# Chemistry of a helical binder on the face of 4a-hydroxytetrahydrobiopterin dehydratase

## The site and the starting contacts

The target is 4a-hydroxytetrahydrobiopterin dehydratase, an enzyme that helps regenerate the cofactor tetrahydrobiopterin. The site chosen on it poses a mixed chemical problem. Much of it is greasy and aromatic, which favors burying nonpolar side chains, yet charged groups sit among the nonpolar ones, and a binder has to satisfy or avoid them.

Target sequence: MEKILQKQWEERDKKLYKAVIFKDFQEAFTFMIRVAFLAEKHNHHPKWTNEWNKVEIWLSTHDAGNVVTEKDRNLAKEIDKLLEPSA

The binder is a 93-residue helical miniprotein, and it serves as the first reference.

Starting design: SLEERRRRLIERAERLIERIEGLPPEEVPPAIFDVVGIMADVADTFNIPFEALYRELFRNLPRYSFDASDPESFRRRLIALARALISFLRRVQ

Predicted structure:
């Protein structure tokens, strides 16, 4: 069981923001692959950074004037599901 | 036919590797979406759950120490993943 550190999504500068810290780079990269799959399914892609075991994610909707919409909130919910213990 | 789809998927992955090799550093991180797009199509074509596919690919990836001082580590990881996908495509039934 990997240990991760995360905070809830927060609104920053008209974007939803989250940072997740994983055990190592392998876990961070695996998470990014899974998020990329969700982004393809939703046809809605985050801006993100990766620094070793840390992944930062920003969500906003460009077509709506770079603000938070339901597309962002829905993707955020799906990303949170990836971080839950398996059911 | 399945064999024609396999061949086209391999060609897509090969072209993507060439493109990733030539990307400026700032364009490399978004290429993960293109790699995952091909993986999703492979999973669909061969009726494999996506989670099973990526676990199989990761099993065959070399384990690398990530070097945060090396700006090319992410590029190399993406290329390695795409190459693992090609290898998988050549052996999957």
């Amino acid at each position: 069981m990997e240990k991760i550190l995360q905070k809830q999504w927060e609104e920053r500068d008209k974007k939803l923001y989250k940072a997740v810290i994983f055990k190592d780079f392998q876990e961070a990269f695996t998470f990014m692959i899974r998020v990329a799959f969700l982004a393809e399914k939703h046809n809605h892609h985050p801006k993100w950074t990766n620094e070793w075991n840390k992944v930062e994610i920003w969500l906003s909707t460009h077509d709506a004037g770079n603000v938070v919409t339901e597309k962002d909130r829905n993707l955020a919910k799906e990303i949170d599901k990836l971080l839950e213990p398996s059911a | 036919s399945l064999e024609e789809r396999r061949r086209r998927l391999i060609e897509r992955a090969e072209r993507l590797i060439e493109r990733i090799e030539g990307l400026p550093p700032e364009e490399v991180p978004p290429a993960i979406f293109d790699v995952v797009g091909i993986m999703a199509d492979v999973a669909d074509t061969f009726n494999i759950p996506f989670e099973a596919l990526y676990r199989e690919l990761f099993r065959n990836l070399p384990r690398y120490s990530f070097d945060a001082s090396d700006p090319e580590s992410f590029r190399r990881r993406l290329i390695a993943l795409a190459r693992a996908l090609i290898s998988f495509l050549r052996r999957v039934q």

The changes described here are what a structure prediction model expects, and real binding may not follow them.

On the target, helical residues Phe25, Phe29, Met32, Ile33, Ala36 and Phe37 supply most of the nonpolar surface. Arg34 and Glu40 bring opposite charges, a loop contributes His45 and Pro46, and a strand begins at Trp48. The binder meets this surface with three helices. From helix 2, Ile32, Phe33, Val36 and Ala40 face the stretch from Ile33 to Trp48. From helix 3, Phe50, Glu51, Tyr54 and Phe58 cover Phe37, Arg34 and Thr30. From helix 4, Phe74, Arg77 and Leu78 lie against Phe29.

## Helices 2 and 3 around Arg34 and Ile33

The first round makes the substitutions M39R/E51K. Met39, on helix 2, has no steady contact with the target, while Glu51, on helix 3, forms a salt bridge with the target's Arg34. The pair is predicted to weaken binding greatly, and the reference stands. The model no longer settles on a placement for either new side chain. A likely contributor is charge: Lys51 would set a positive group where a negative one had paired with Arg34. The share owed to Arg39 cannot be separated.

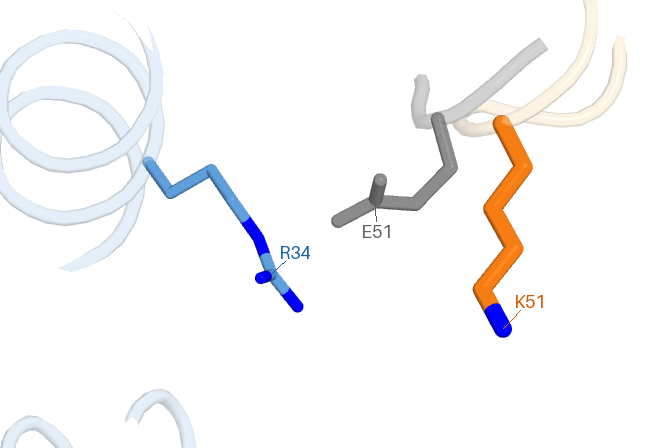
Close-up of E51K laid onto the earlier design's pose, with the old side chain in gray, the new one in orange and the target's Arg34 in blue. The close-ups each come from a single predicted structure, whose polar contacts are dashed; the text goes by what most predictions agree on, which may be fewer bonds.

The next round combines I32V/V36W/F58L. Ile32 packs against the target's Met32, Ile33 and Trp48; Val36 against Ile33, Ala36 and Phe37; and Phe58, on helix 3, against Phe29, Thr30 and Ile33. A large predicted loss follows, and none of the three is carried forward. No reliable contacts can be read for the variant. Tryptophan is much larger than valine and may not fit at position 36, but the round does not isolate it.

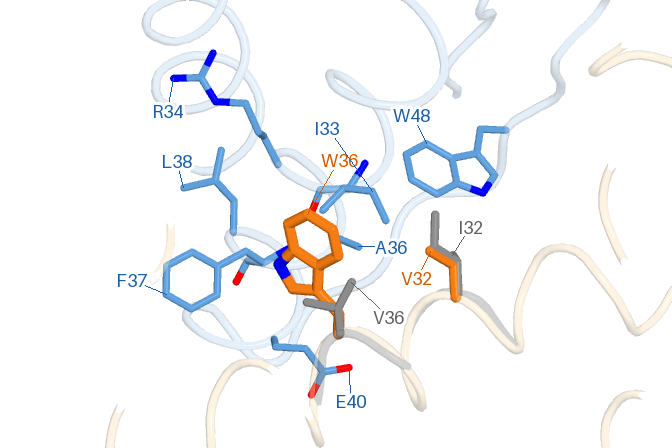
Close-up of I32V and V36W laid onto the earlier design's pose, with target residues including Ile33, Ala36, Phe37 and Trp48.

Y54K/L78F comes next. Tyr54, on helix 3, lies against the target's Thr30 and Arg34, and Leu78, on helix 4, touches Phe29. Predicted affinity falls, so the reference is unchanged. The interface is again too uncertain to describe. Lysine replaces an aromatic ring with a positive charge near Arg34, which probably repels it, though L78F may share the blame.

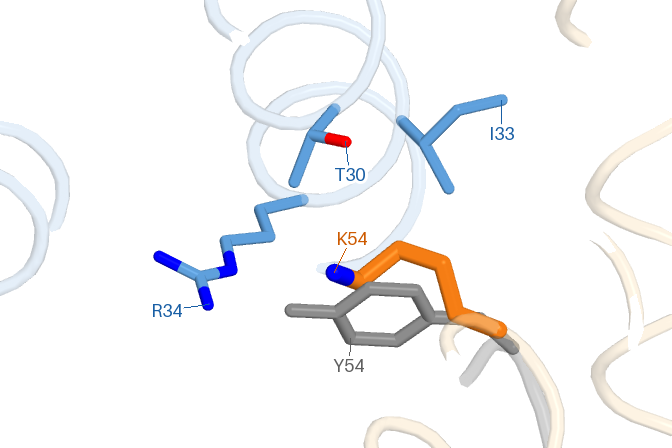
Close-up of Y54K with the target's Thr30, Ile33 and Arg34.

R55Y is tried alone. Arg55, on helix 3, makes no steady contact with the target. The substitution is predicted to be harmful, and arginine stays. Tyr55 has no dependable position in the model, and with no contact lost, nothing in the interface explains the result.

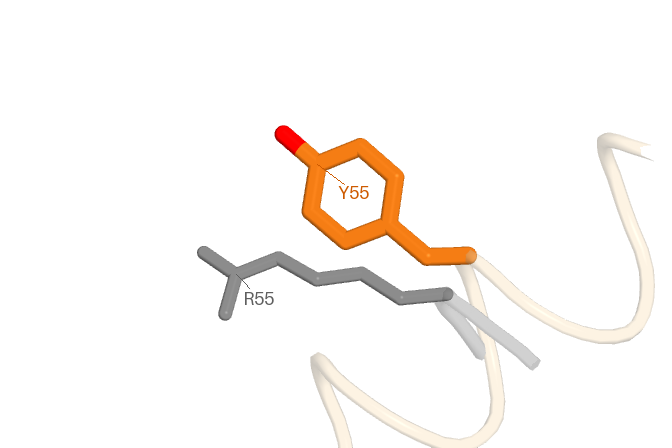
Close-up of R55Y, with no target residue near enough to be drawn.

## The loop edge, Phe37 and Trp48

F33H/L81D changes two helices at once. Phe33, on helix 2, spans the target's Ala36, Ala39, His45, Pro46 and Trp48, a broad nonpolar contact. Leu81, on helix 4, only grazes Phe29 and Ile33. Together the substitutions are predicted to weaken binding, and they are dropped. Neither new side chain is placed with confidence. Both are more polar than what they replace, which suits greasy surroundings poorly, but their effects remain entangled.

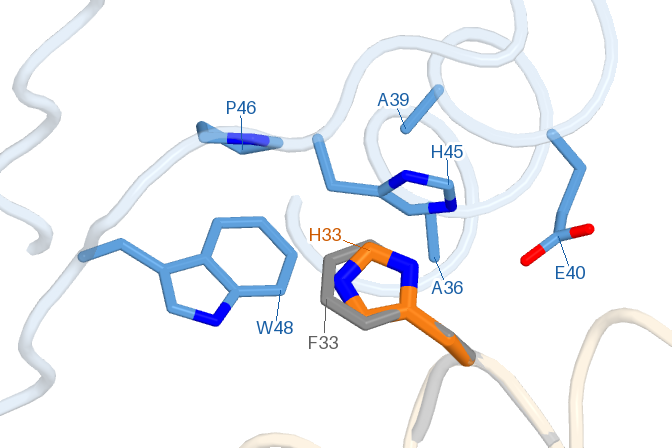
Close-up of F33H laid onto the earlier design's pose, with target residues including Ala39, His45, Pro46 and Trp48.

With F50M/L81A, the residues replaced are Phe50, on helix 3, which packs against the target's Phe37, and Leu81 once more. Predicted affinity falls sharply, and the reference holds. The model offers no trustworthy view of the new contacts. Alanine removes nonpolar surface at position 81, a possible cost, but the contacts do not show which substitution matters.

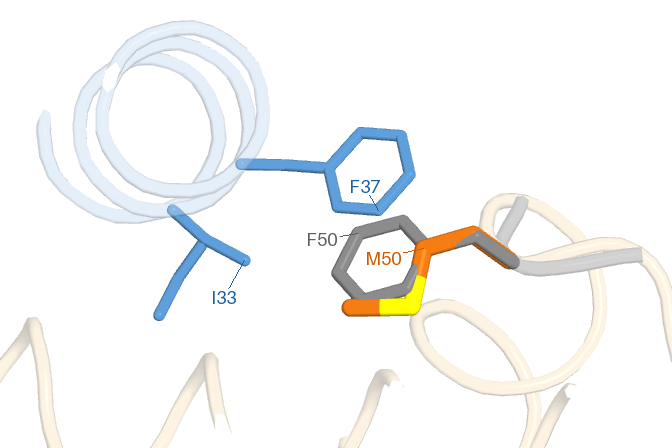
Close-up of F50M laid onto the earlier design's pose, with the target's Ile33 and Phe37.

P29L stands alone at the start of helix 2, where Pro29 has no steady contact with the target. It brings a predicted gain, and Leu29 enters the reference. The new side chain reaches the target's Met32, Trp48 and Thr49. Since this is the only change, the gain belongs to it, and the added nonpolar contact is the probable reason.

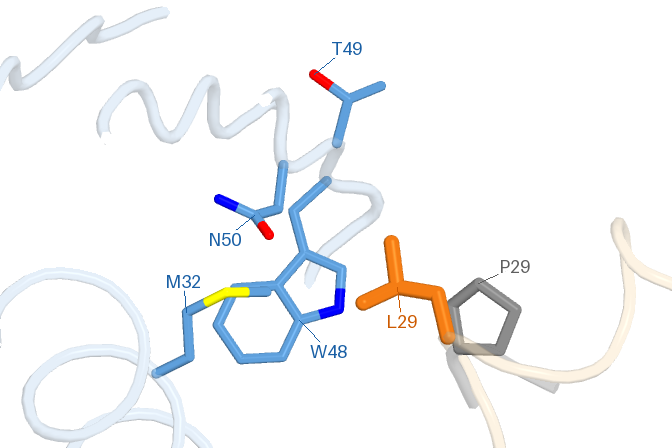
Close-up of P29L with the target's Met32, Trp48, Thr49 and Asn50.

L29I/E51R then alters that new leucine, with its contacts to Met32, Trp48 and Thr49, and also Glu51, still paired with Arg34. The combination is predicted to be very harmful, so Leu29 and Glu51 remain. No clear interface emerges for the variant. Arg51 would place like charges together at Arg34, a plausible reason for much of the loss; the part played by Ile29 is unknown.

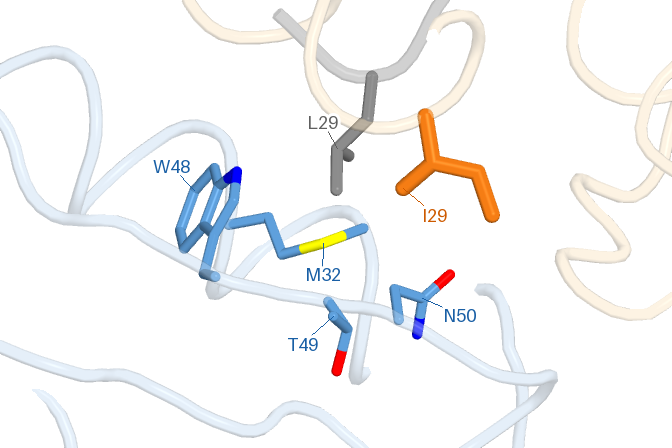
Close-up of L29I with the target's Met32, Trp48, Thr49 and Asn50.

Further along helix 2, G37A/A40I replaces two small residues. Gly37 has no steady contact, and Ala40 packs against the target's Phe37. The pair is predicted to strengthen binding, and both substitutions are carried forward. Ile40 keeps Phe37 and adds Glu40, while Ala37 makes only a marginal contact with Glu40. Greater nonpolar surface beside Phe37 may help, but the gain belongs to the pair.

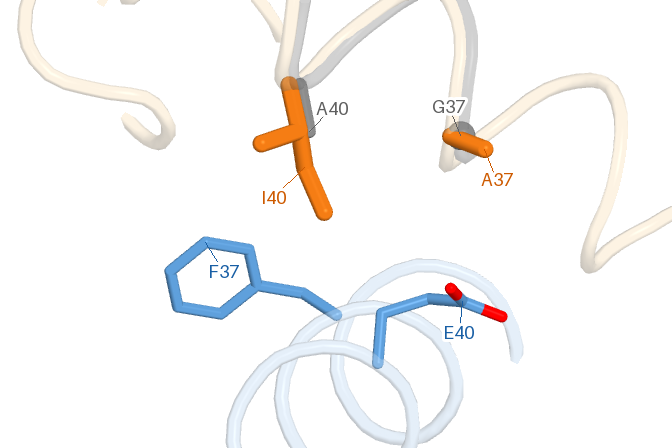
Close-up of G37A and A40I with the target's Phe37 and Glu40.

## Helix 4 against Phe25 and Phe29

The following round is E51Q/R77Y. Glu51 holds its salt bridge with Arg34, and Arg77, on helix 4, now packs against the target's Phe25 and Phe29. A large predicted loss results, leaving the reference as it was. Tyr77 keeps both phenylalanine contacts, and the binder's Ile32 and Phe33 even gain contacts with Ala36 and Ala39. Gln51, however, has no steady partner. Losing the negative charge opposite Arg34 is the likelier cause, though R77Y is not cleared.

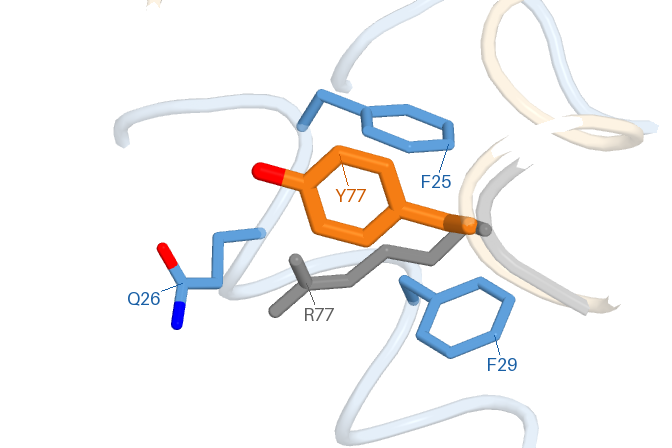
Close-up of R77Y with the target's Phe25, Gln26 and Phe29.

R77H/L78I stays on helix 4, where Arg77 touches the target's Phe25 and Phe29 and Leu78 touches Phe29. Predicted affinity drops by a wide margin, and neither substitution is kept. Yet His77 and Ile78 retain those same contacts. Elsewhere, Phe33 gains Ala39 and Phe58 gains Ile33, while Leu29 loses Met32. These modest shifts do not account for so large an effect.

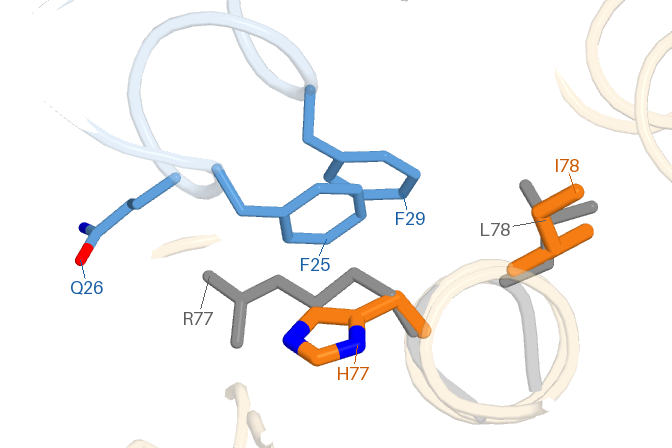
Close-up of R77H and L78I with the target's Phe25, Gln26 and Phe29.

## The Ala36 and Phe37 surface

V36A is a single substitution in the middle of helix 2. Val36 packs against the target's Ile33, Ala36 and Phe37. The change is predicted to weaken binding, and valine stays. The binder's Ala36 touches only the target's Ala36. Ile32, Phe33 and Met39 pick up contacts with Ala36, Ala39 and Ile33 respectively, evidently without compensating. The smaller side chain's reduced nonpolar surface is a reasonable explanation in this setting.

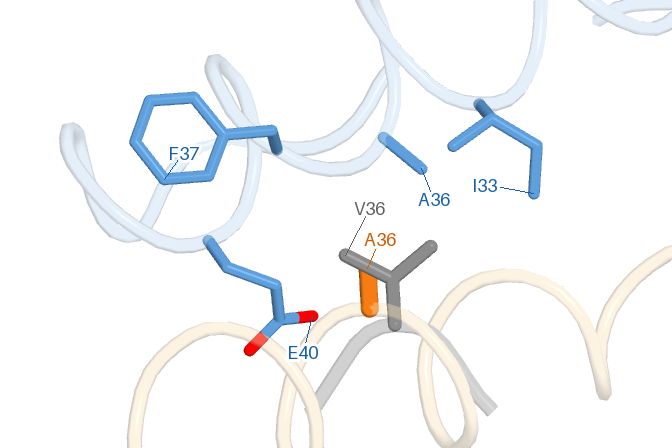
Close-up of V36A with the target's Ile33, Ala36, Phe37 and Glu40.

V36A/F50L/R55Y returns to the same position in new company. Val36 has the contacts just described, Phe50 packs against the target's Ile33 and Phe37, and Arg55 remains without a partner. This time there is a predicted gain, and all three substitutions join the reference. The binder's Ala36 now reaches the target's Ala36 and Phe37, Leu50 keeps Phe37, and Tyr55 forms a hydrogen bond with Arg34. Ala37, Met39 and Phe33 also gain contacts with Glu40, Phe37 and Ala39. The added polar contact at Arg34 may contribute, but V36A alone and, in an earlier reference, R55Y alone were both predicted to be harmful. The benefit therefore depends on context, and no single substitution can claim it.

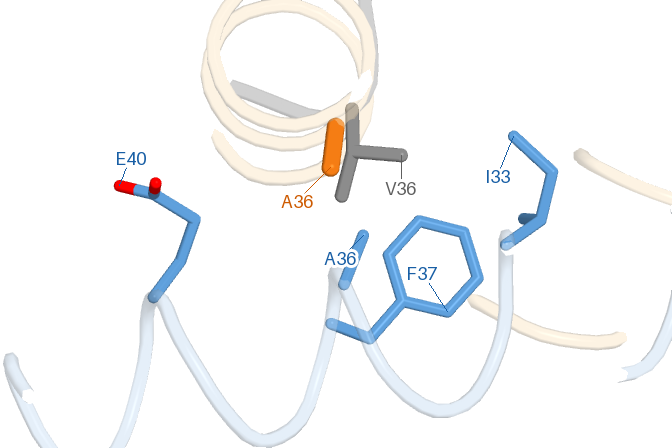
Close-up of V36A, as part of the triple substitution, with the target's Ile33, Ala36, Phe37 and Glu40.

## From Trp48 across to Gln26

P30N/E51D pairs the start of helix 2 with the acid on helix 3. Pro30 makes no steady contact, and Glu51 holds Arg34. The two are predicted to be helpful together, and both are carried forward. Asn30 forms a hydrogen bond with the target's Trp48, and Asp51 preserves the salt bridge. A new polar contact alongside a retained charge pair fits the gain, without showing how it divides.

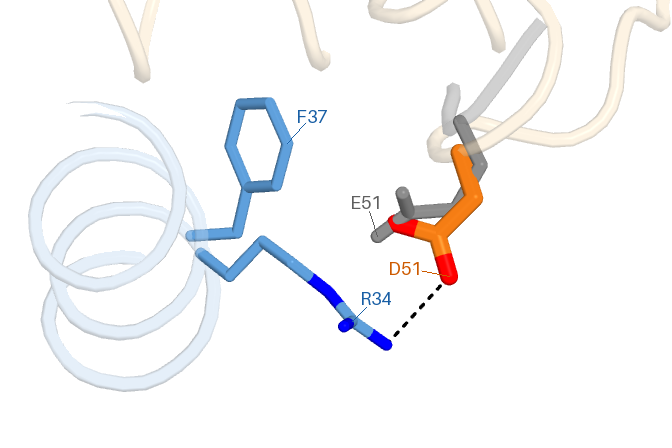
Close-up of E51D with the target's Arg34 and Phe37.

N30D/F58V tests the new asparagine, bonded to Trp48, together with Phe58, which now packs only against the target's Gln26. The pair is predicted to be harmless, with affinity essentially level, and the reference is retained. Asp30 keeps the hydrogen bond to Trp48, Val58 has no steady contact, and Ile32 gains Phe29. Preservation of the polar contact may help explain why so little changes.

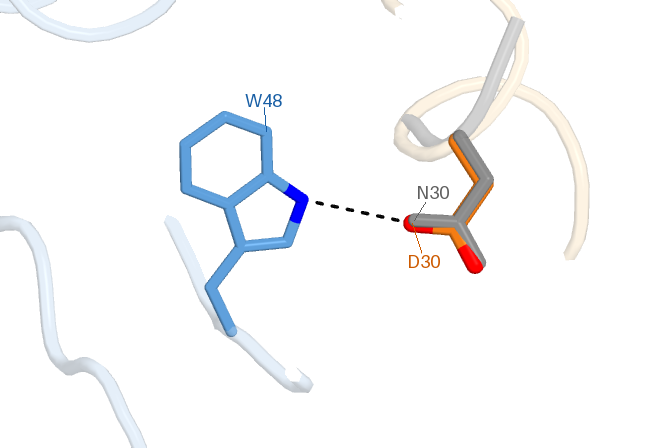
Close-up of N30D with the target's Trp48.

L29V/R77I trims one side chain and removes a charge from another. Leu29 packs against the target's Met32, Trp48 and Thr49, and Arg77 against Phe29. Predicted binding is about the same, so neither substitution is adopted. Val29 keeps only Trp48, while Ile77 touches both Phe25 and Phe29. Ile32 gains Phe29 and Phe74 gains Asn50, but Asn30 loses its hydrogen bond and Leu81 its contact with Ile33. Gains and losses may offset one another.

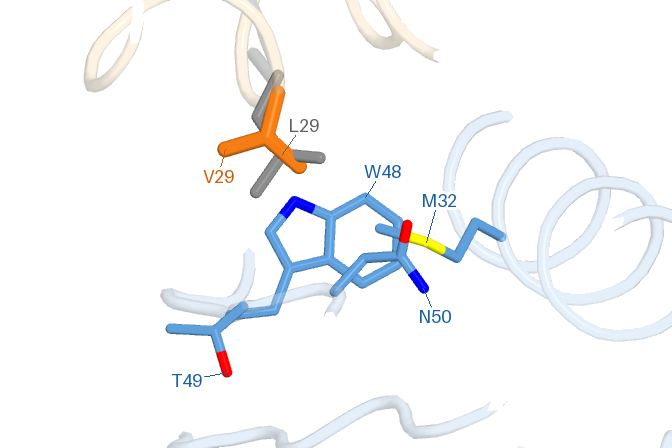
Close-up of L29V with the target's Met32, Trp48, Thr49 and Asn50.

I32V now appears alone. Ile32, on helix 2, packs against the target's Met32, Ile33, Ala36 and Trp48. The substitution leaves predicted affinity nearly unchanged, and isoleucine stays. Val32 holds on to Ile33 and Trp48, while Leu29 gains Asn50. Valine is smaller but still nonpolar, which probably explains the tolerance.

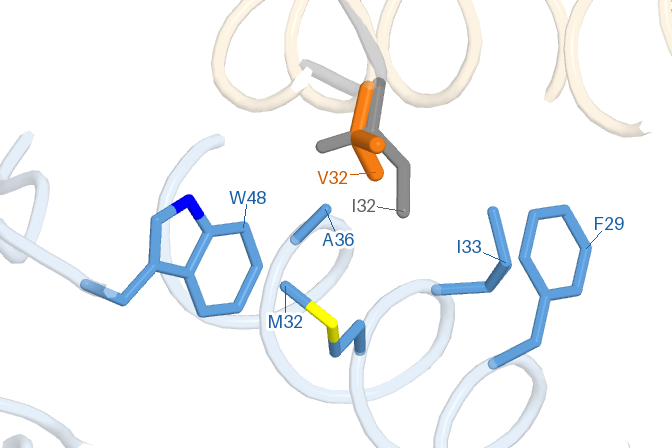
Close-up of I32V with the target's Phe29, Met32, Ile33, Ala36 and Trp48.

## The loop edge and the Glu40 side

F33V isolates the helix 2 phenylalanine that touches the target's Ala36, Ala39, His45, Pro46 and Trp48. It is predicted to be harmful, and Phe33 remains. Val33 keeps His45 and meets Glu40, but the other four contacts vanish, and Ile32 loses Ala36. The smaller side chain, without an aromatic ring, likely covers too little of this edge.

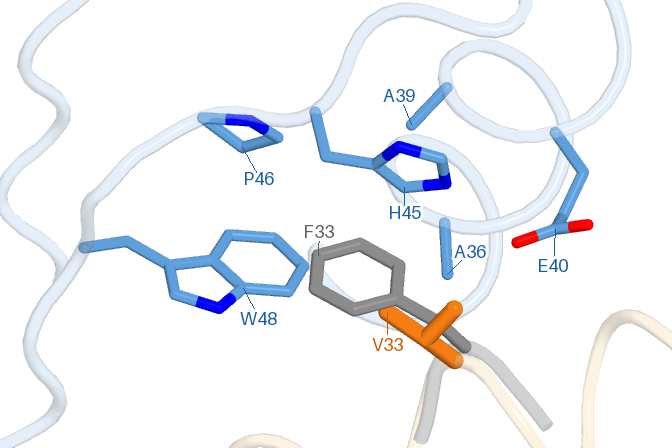
Close-up of F33V with target residues including Ala36, Ala39, His45, Pro46 and Trp48.

A36W/I40M enlarges one helix 2 side chain and swaps another. The binder's Ala36 packs against the target's Ala36 and Phe37, and Ile40 against Phe37 and Glu40. A severe predicted loss follows, and the reference survives intact. Neither replacement has a well-defined pose. Tryptophan's bulk is again a plausible problem at position 36, although I40M is not separately tested.

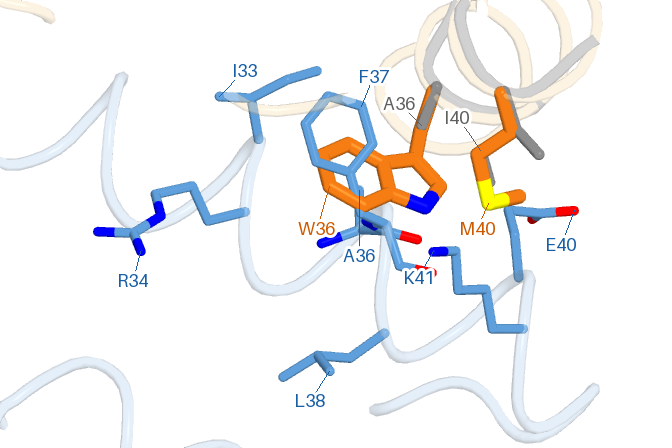
Close-up of A36W and I40M laid onto the earlier design's pose, with target residues including Ile33, Ala36, Phe37 and Glu40.

## The complete interface

The overall best is the reference that emerged from P30N/E51D. Relative to the start it carries P29L/P30N/V36A/G37A/A40I/F50L/E51D/R55Y, and its binding is predicted to be far stronger. The model places this interface with confidence, although the hydrogen bond from Tyr55 to Arg34 is no longer among its contacts.

Final design: SLEERRRRLIERAERLIERIEGLPPEEVLNAIFDVAAIMIDVADTFNIPLDALYYELFRNLPRYSFDASDPESFRRRLIALARALISFLRRVQ

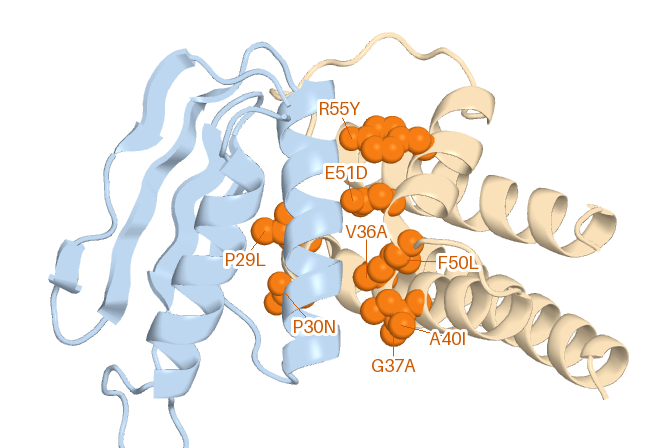
The whole final complex, with the target in pale blue, the binder in pale orange and the side chains that differ from the start as orange spheres.

## What this target wants from a binder

The predictions favor a nonpolar helix 2 laid along the target's Ile33, Phe37 and Trp48. Position 33 has the clearest demand: phenylalanine spans the loop edge, and valine alone is predicted to weaken binding. Position 29 benefits from leucine in place of proline. Position 32 accepts either isoleucine or valine. At position 40, isoleucine appears in a favorable pair, but its own share is unknown. Position 36 depends on its surroundings: alanine is unfavorable alone yet belongs to a favorable triple, and tryptophan appears only in strongly unfavorable combinations.

At position 51, the predictions favor an acid facing the target's Arg34. Aspartate and glutamate both keep the salt bridge, whereas lysine, arginine and glutamine all occur in rounds with large predicted losses, each alongside another change. Position 30 suits a side chain that can hydrogen-bond to Trp48, as asparagine and aspartate both do, though neither is tested alone.

Helices 3 and 4 complete the cover over Phe37 and Phe29. Leucine at position 50 is compatible with the best design, and Tyr54, Phe74, Leu78 and Leu81 supply further contacts. Evidence at positions 77 and 78 is less clear, because unfavorable combinations there keep their local contacts. The main things to avoid are positive charge beside Arg34, loss of the broad aromatic contact at position 33 and, more tentatively, great bulk at position 36.